# Mutating a nanobody against a protein adenylyltransferase

Target, a protein adenylyltransferase: MKLIYIKKLQEMLPELKKKYPIKYMGVFGSYVRGEQSPSSDLDILVEFNGSITLLGCAGLENELSDRLGIKVDLVSKTSLKPRIGKHVLSEVVEV

Starting nanobody, numbered sequentially along the chain: QVQLVESGGGLVQAGGSLRLSCAASGYTDSISITGWYRQAPGKERELVAGIFRNIDDTYYADSVKGRFTISRDNAKNTVYLQMNSLKPEDTAVYYCAAKDRGYSEFSYWGQGTQVTVSS

The predicted pose of the binder on its target:
């Protein structure tokens, strides 16, 4: 169950990279740990090759949420919270 | 399949420095993250530092932040851990570990290299 979103993202990523300057995408948080609830967001770590506007970043987040059918929380390197950053390496799954 | 080989361990006095190396071979392009774990006798392994293969991001445990620096040379398939201001509490076997793309677990492990910090 928890890995279905990783598989879906892997299938989407080539087309996403045509629209957005994505360098890296990974899944972390409760879905990877198997601790998700029905209200949990899917936490996705991204890094971009070049500049992306706030509107572009929001567009990617909304597209991911719409296509996956759950709320996606898109986290960039510069917005990573200390607690998440402390554990991100140990759990993150690169798409 | 990936193989990892650590080097650079040894005996050092408190306040000293050591540089660990982790050389990877095999299907190294599949590596997502390389990390350094350590295990002192009677204790569980702990993640000390980690580095992404393909982005400029790193992690450090609070106990080593400011003293240890992880770096990579992708052309040589090698990850380094520079350990400065060493303390007796840093004494442990240090393991290099790597995680493949698509996986959450560190699946590849080196044999370990001993670091001993005397007071």
């Amino acid at each position: 169950m928890k890995l279905i979103y990783i598989k879906k993202l892997q299938e989407m990523l080539p087309e996403l990279k045509k629209k957005y300057p994505i360098k890296y995408m990974g899944v972390f948080g409760s879905y990877v740990r198997g601790e998700q609830s029905p209200s949990s967001d899917l936490d996705i770590l991204v890094e971009f090759n070049g500049s992306i506007t706030l509107l572009g970043c929001a567009g990617l987040e909304n597209e991911l949420s719409d296509r996956l059918g759950i709320k996606v929380d898109l986290v960039s390197k510069t917005s990573l919270k200390p607690r998440i950053g402390k554990h991100v390496l140990s759990e993150v799954v690169e798409v | 399949q990936v193989q990892l080989v650590e080097s650079g361990g040894g005996l050092v006095q408190a306040g000293g420095s050591l540089r660990l190396s982790c050389a990877a071979s095999g299907y190294t392009d599949s590596i997502s993250i390389t990390g350094w774990y350590r295990q002192a006798p009677g204790k569980e392994r702990e993640l000390v530092a980690g580095i992404f293969r393909n982005i400029d991001d790193t992690y450090y445990a609070d106990s080593v932040k400011g003293r240890f620096t992880i770096s990579r040379d992708n052309a040589k398939n090698t990850v380094y851990l520079q350990m400065n201001s060493l303390k007796p509490e840093d004494t442990a076997v240090y393991y290099c570990a790597a995680k493949d793309r698509g996986y959450s677990e560190f699946s590849y492990w080196g044999q370990g290299t001993q670091v001993t910090v005397s007071s």

All structures and binding effects described here, however plausible, were computed rather than measured.

## Candidate 1: Ser32 to Gly

The nanobody's Ser32, in CDR1, lay against the target's Glu94 and hydrogen-bonded to it. With Gly in its place, predicted binding was greatly reduced. No reliable binding arrangement emerged, possibly because Gly removed the hydroxyl and loosened the loop.

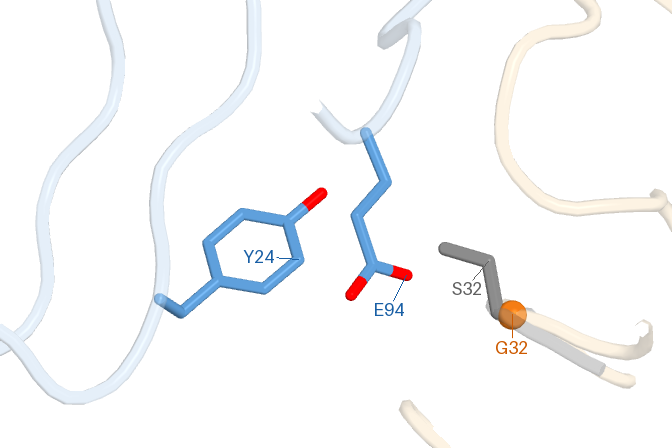
Ser32 to Gly, with the old side chain in gray, the new residue in orange and the target's Tyr24 and Glu94 in blue. Only one of the repeated predictions is pictured each time, with dashes for its possible hydrogen bonds; only those that persist from model to model count as bonds in the text.

## Candidate 2: Gly50 to His, Ile51 to Phe

In CDR2, Gly50 grazed the target's Leu89, while Ile51 had no lasting target contact. The double mutant was predicted to bind much more weakly. The nanobody sat differently, and neither new residue engaged the target steadily. Added bulk may have distorted the base of the loop, though either mutation could have been responsible.

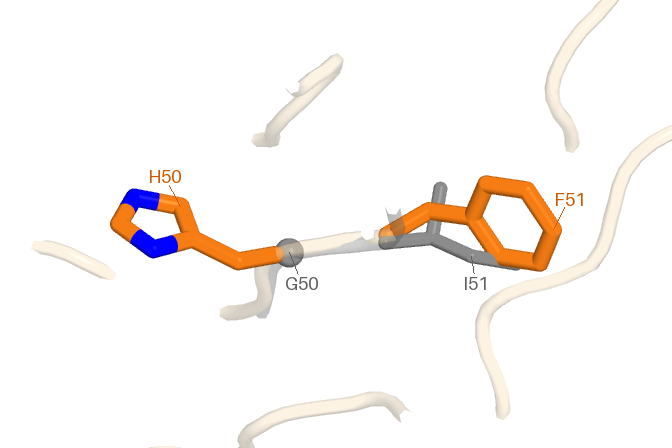
Gly50 to His and Ile51 to Phe, with the parent nanobody overlaid on the new pose.

## Candidate 3: Phe106 to Leu

Phe106, in CDR3, only brushed the target's Ser90. Changing it to Leu sharply reduced predicted binding and left the nanobody's placement uncertain. So faint a contact does not explain the loss; the ring perhaps supported the shape of CDR3.

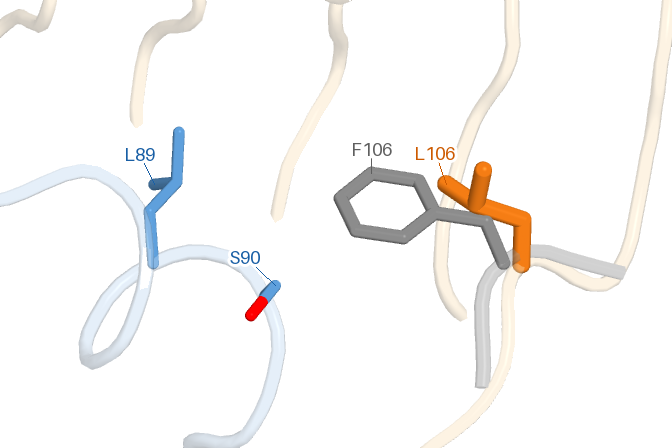
Phe106 to Leu, near the target's Leu89 and Ser90.

## Candidate 4: Asn54 to Tyr, Gly102 to Ser

Asn54, in CDR2, just reached the target's Lys23, and Gly102, in CDR3, shared a backbone-to-backbone hydrogen bond with the target's Glu94. This candidate was predicted to bind far worse, and its complex could not be modelled with confidence. A side chain at position 102 may have disturbed the backbone pairing, but the effect of Tyr54 could not be separated out.

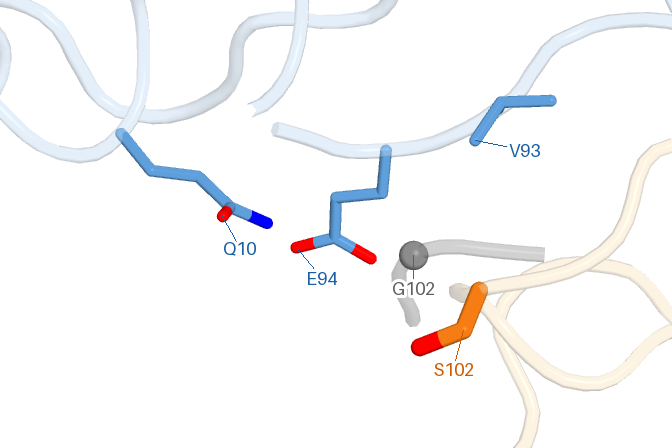
Gly102 to Ser, with the target's Gln10, Val93 and Glu94.

## Candidate 5: Ile51 to Asn, Gly102 to Leu

These mutations replaced Ile51, which lacked a stable target contact, and Gly102, the backbone partner of the target's Glu94. Predicted binding fell steeply, with no dependable pose. Leu may have crowded the pairing, or the polar Asn may have unsettled the nanobody's own packing.

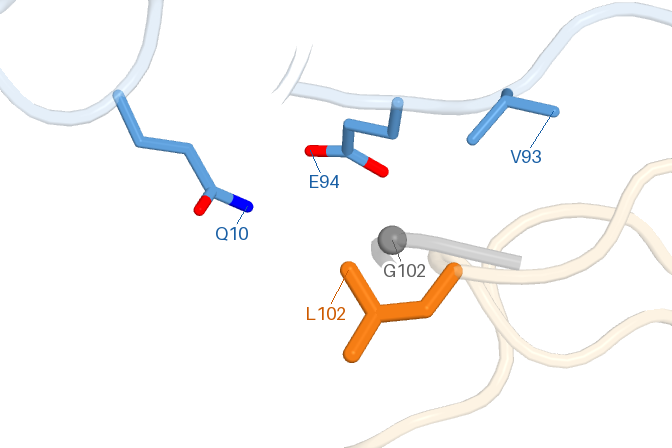
Gly102 to Leu, beside the target's Gln10, Val93 and Glu94.

## Candidate 6: Tyr59 to Asn

Tyr59, in CDR2, rested against the target's Gly85, Lys86 and Leu89. The Asn variant was predicted to bind more weakly. It reached the same residues, but a small amide probably covered this helical surface less well than a broad aromatic ring.

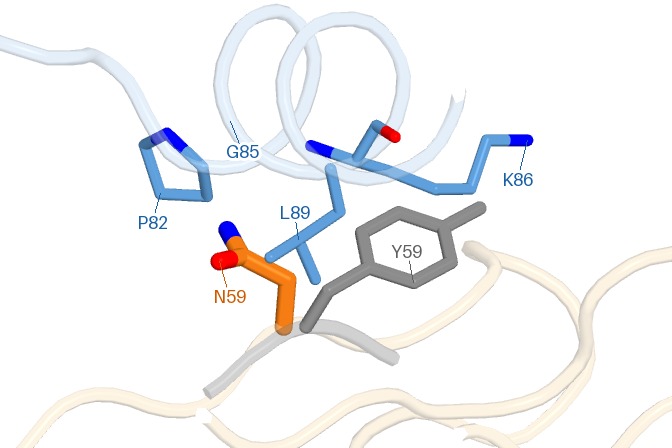
Tyr59 to Asn, with the target's Pro82, Gly85, Lys86 and Leu89.

## Candidate 7: Gly102 to Arg

Here Gly102, whose backbone bonded to the target's Glu94, was mutated alone. Predicted binding was greatly reduced, and no trustworthy pose was found. Taken with the Ser and Leu candidates, this suggested that the pairing needed the small size or unusual backbone freedom of Gly.

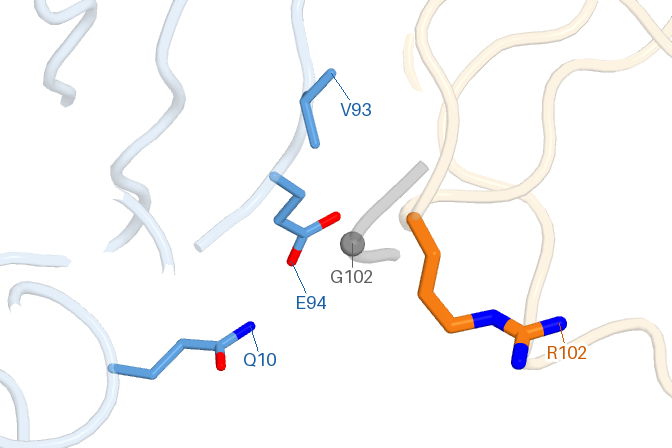
Gly102 to Arg, near the target's Gln10, Val93 and Glu94.

## Candidate 8: Asn54 to Arg

Asn54 made only glancing contact with the target's Lys23. With Arg there, the nanobody was predicted to bind more tightly. Arg54 formed a salt bridge with the target's Glu94, and its length and positive charge likely suited that acidic loop residue. This candidate replaced the starting nanobody as the parent sequence.

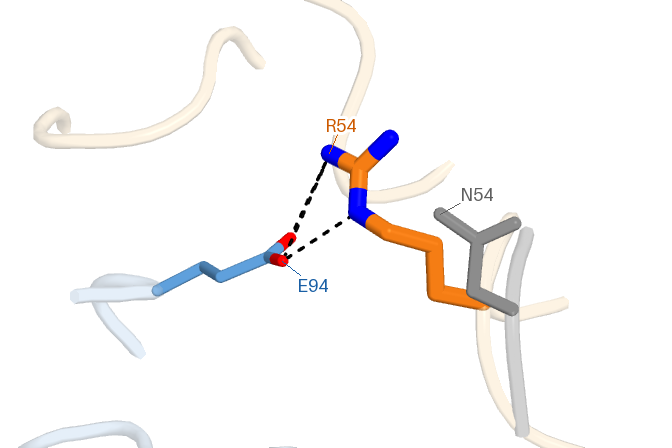
Asn54 to Arg, with the target's Glu94.

## Candidate 9: Arg101 to Ile, Ser104 to Ala

In CDR3, Arg101 lay against the target's Glu94 and Val95, making a salt bridge with the first and a hydrogen bond to the backbone of the second. Ser104 touched the target's Glu91. Mutating both left predicted binding essentially unchanged, and the parent sequence was kept.

Ile101 still touched Glu94, while Ala104 skimmed the target's Val32 and Ser90 through Val93. The polar bonds of Arg101 apparently added little, perhaps because Arg54 already paired with Glu94.

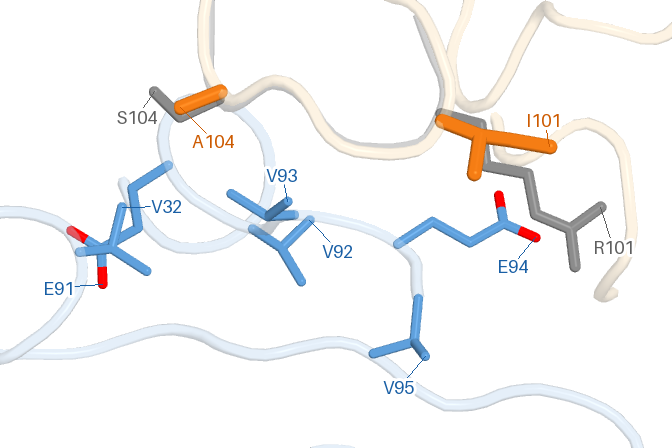
Arg101 to Ile and Ser104 to Ala, with the target's Val32 and Glu91 through Val95.

## Candidate 10: Asp57 to Leu, Ser104 to Ala

Asp57, in CDR2, sat against the target's Lys77, and Ser104 against its Glu91. Together the mutations gave far worse predicted binding. The pose changed, putting Leu57 on the target's Ile52 and Cys57 and leaving Ala104 without a steady partner. The new hydrophobic side chain at position 57 may have favored a competing patch.

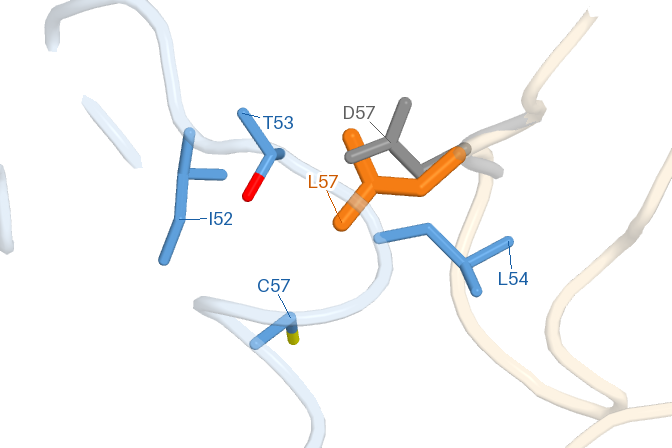
Asp57 to Leu, with the parent overlaid on the new pose beside the target's Ile52, Thr53, Leu54 and Cys57.

## Candidate 11: Ile55 to Arg, Asp57 to Glu

Ile55, in CDR2, nestled against the target's strand residues Lys23, Tyr24 and Glu47, while Asp57 met its Lys77. Predicted binding was reduced. Arg55 kept the Tyr24 contact and formed a salt bridge with Glu47 but lost Lys23, and Glu57 scarcely reached Lys77. The new charge pair seemingly did not repay the lost packing, although neither mutation was tried alone.

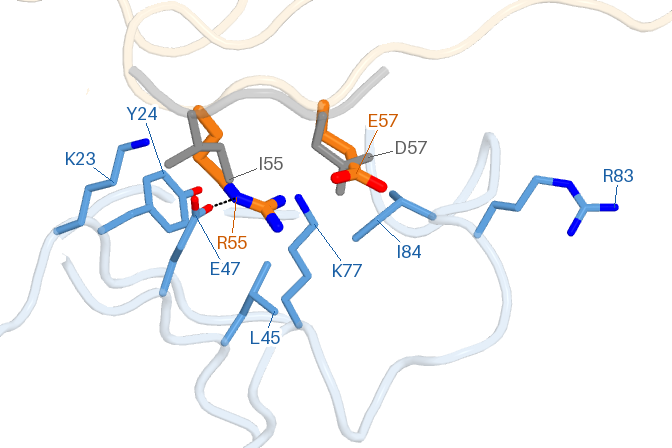
Ile55 to Arg and Asp57 to Glu, with target residues including Lys23, Tyr24, Glu47 and Lys77.

## Candidate 12: Arg101 to Ile

Arg101, with its bonds to the target's Glu94 and Val95, was now the only residue changed. The candidate was predicted to bind about as well as the parent sequence and was not carried forward. Ile101 retained only the packing against Glu94, supporting the inference that the polar bonds were dispensable.

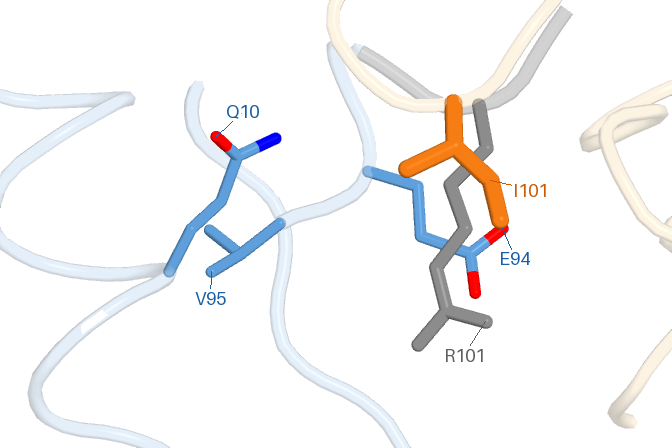
Arg101 to Ile, with the target's Gln10, Glu94 and Val95.

## Candidate 13: Asp29 to Gly, Arg101 to Ile

Asp29, in CDR1, had no persistent target contact, whereas Arg101 engaged the target's Glu94 and Val95. Predicted binding hardly changed, so the parent sequence stood. Ile101 again leaned on Glu94 and Gly29 found no partner, suggesting that the Asp29 side chain mattered little.

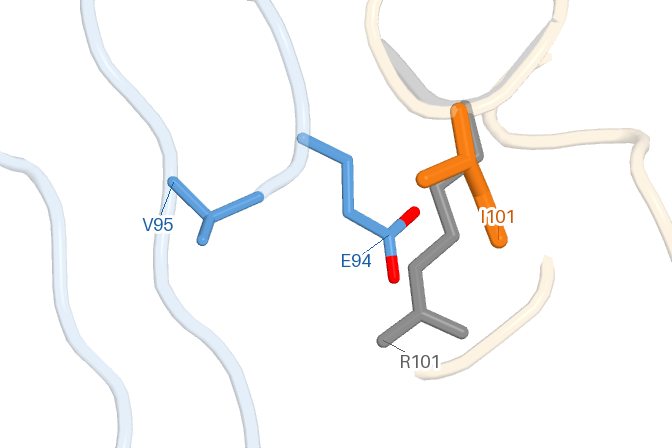
Arg101 to Ile, beside the target's Glu94 and Val95.

## Candidate 14: Asp57 to Leu

This single mutation removed the Asp that lay against the target's Lys77. The nanobody was predicted to bind much more weakly. It adopted a different pose, with Leu57 on the target's Ile52, Leu54 and Cys57. Leu57 was therefore enough to produce a shift like that of candidate 10, plausibly through attraction to this hydrophobic patch.

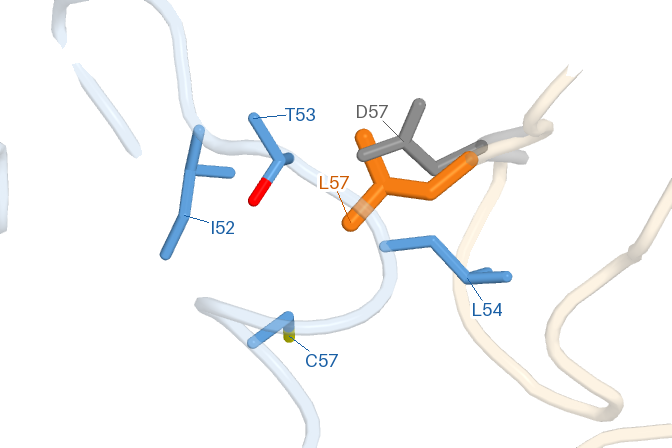
Asp57 to Leu, with the parent superimposed on the new pose near the target's Ile52, Thr53, Leu54 and Cys57.

## Candidate 15: Asp57 to Leu, Arg101 to Ile

Two charged residues became hydrophobic: Asp57, next to the target's Lys77, and Arg101, next to its Glu94 and Val95. Predicted binding was improved, and both mutations joined Arg54 in the parent sequence.

Leu57 now stayed at the original site, against the target's Lys77, Lys81 and Ile84, where the hydrocarbon stems of the lysines could suit it. The nanobody's framework Leu47 gained contact with the target's Lys86 and Leu89, and its Phe52 with the target's Leu45, while its Ile55 lost the target's Lys23.

Separately, Leu57 had been very unfavorable and Ile101 neutral, so the gain depended on the combination. Ile101 may have let the nanobody settle in a way that accommodated Leu57, but the contacts do not establish how.

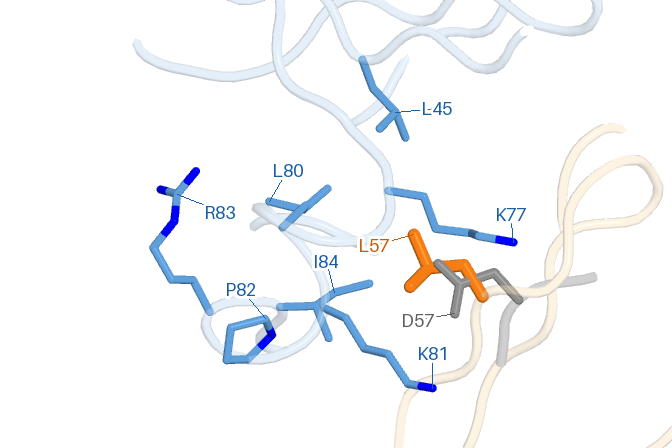
Asp57 to Leu, with target residues including Lys77, Leu80, Lys81 and Ile84.

## Candidate 16: Ile33 to Ser, Ser104 to Ala

Ile33, in CDR1, rested on the target's Leu89, and Ser104 on its Glu91. This candidate was predicted to bind better than the parent sequence, and both mutations were kept.

Ser33 had no steady target contact, and Ala104 lightly brushed the target's Val32, Ser90, Glu91 and Val93. Elsewhere, the nanobody's Ile55 gained the target's Leu45 and Lys77, and its Asp56 made a backbone hydrogen bond to Lys77. Its Leu47 and Phe52 both left the target's Leu89, and Phe52 also left Leu45. The smaller side chains may have allowed CDR2 to reseat, but neither mutation could be credited alone.

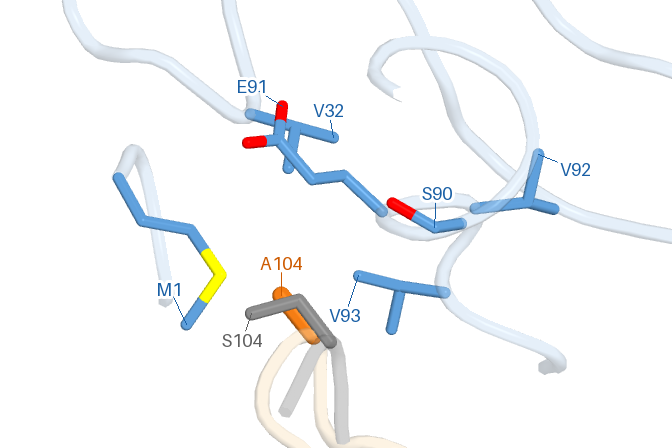
Ser104 to Ala, with target residues including Val32 and Ser90 through Val93.

## The final design

Candidate 16 was the best overall and was predicted to bind far better than the starting nanobody, with a confidently modelled interface. It carried Ile33 to Ser, Asn54 to Arg, Asp57 to Leu, Arg101 to Ile and Ser104 to Ala.

Final sequence: QVQLVESGGGLVQAGGSLRLSCAASGYTDSISSTGWYRQAPGKERELVAGIFRRIDLTYYADSVKGRFTISRDNAKNTVYLQMNSLKPEDTAVYYCAAKDIGYAEFSYWGQGTQVTVSS

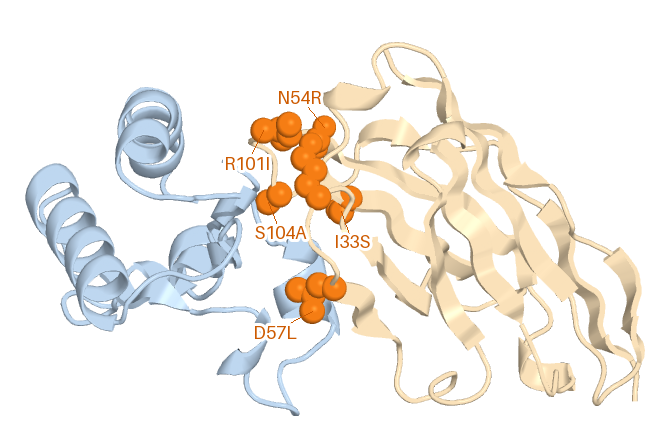
The final complex, with the target in pale blue, the nanobody in pale orange and the side chains that differ from the start as orange spheres.

## What this target wants from a binder

The predictions favored surrounding the target's Glu94 with a long, positive Arg at nanobody position 54, Gly at 102 for backbone pairing, and Ser at 32. Position 101 needed no charge, and Ile served there. Nearby, the nanobody's Lys99, never mutated, hydrogen-bonded to the backbone of the target's Ser90 and Val92.

Elsewhere they favored hydrophobic and aromatic side chains. The nanobody's Phe52 and Ile55 lay around the target's Tyr24, its Tyr59 and Phe106 met the target helix bearing Lys86 and Ser90, and its Leu57 finished against the target's Leu80. Small residues at positions 33 and 104 were favored as a pair.

The predictions argued against replacing the nanobody's Gly102, trimming Ser32 to Gly, giving up the rings at 59 or 106, enlarging 50 and 51 together, or combining Arg55 with Glu57. They favored Leu57 only alongside Ile101, so a mutation that fares poorly alone can still be worth testing in combination.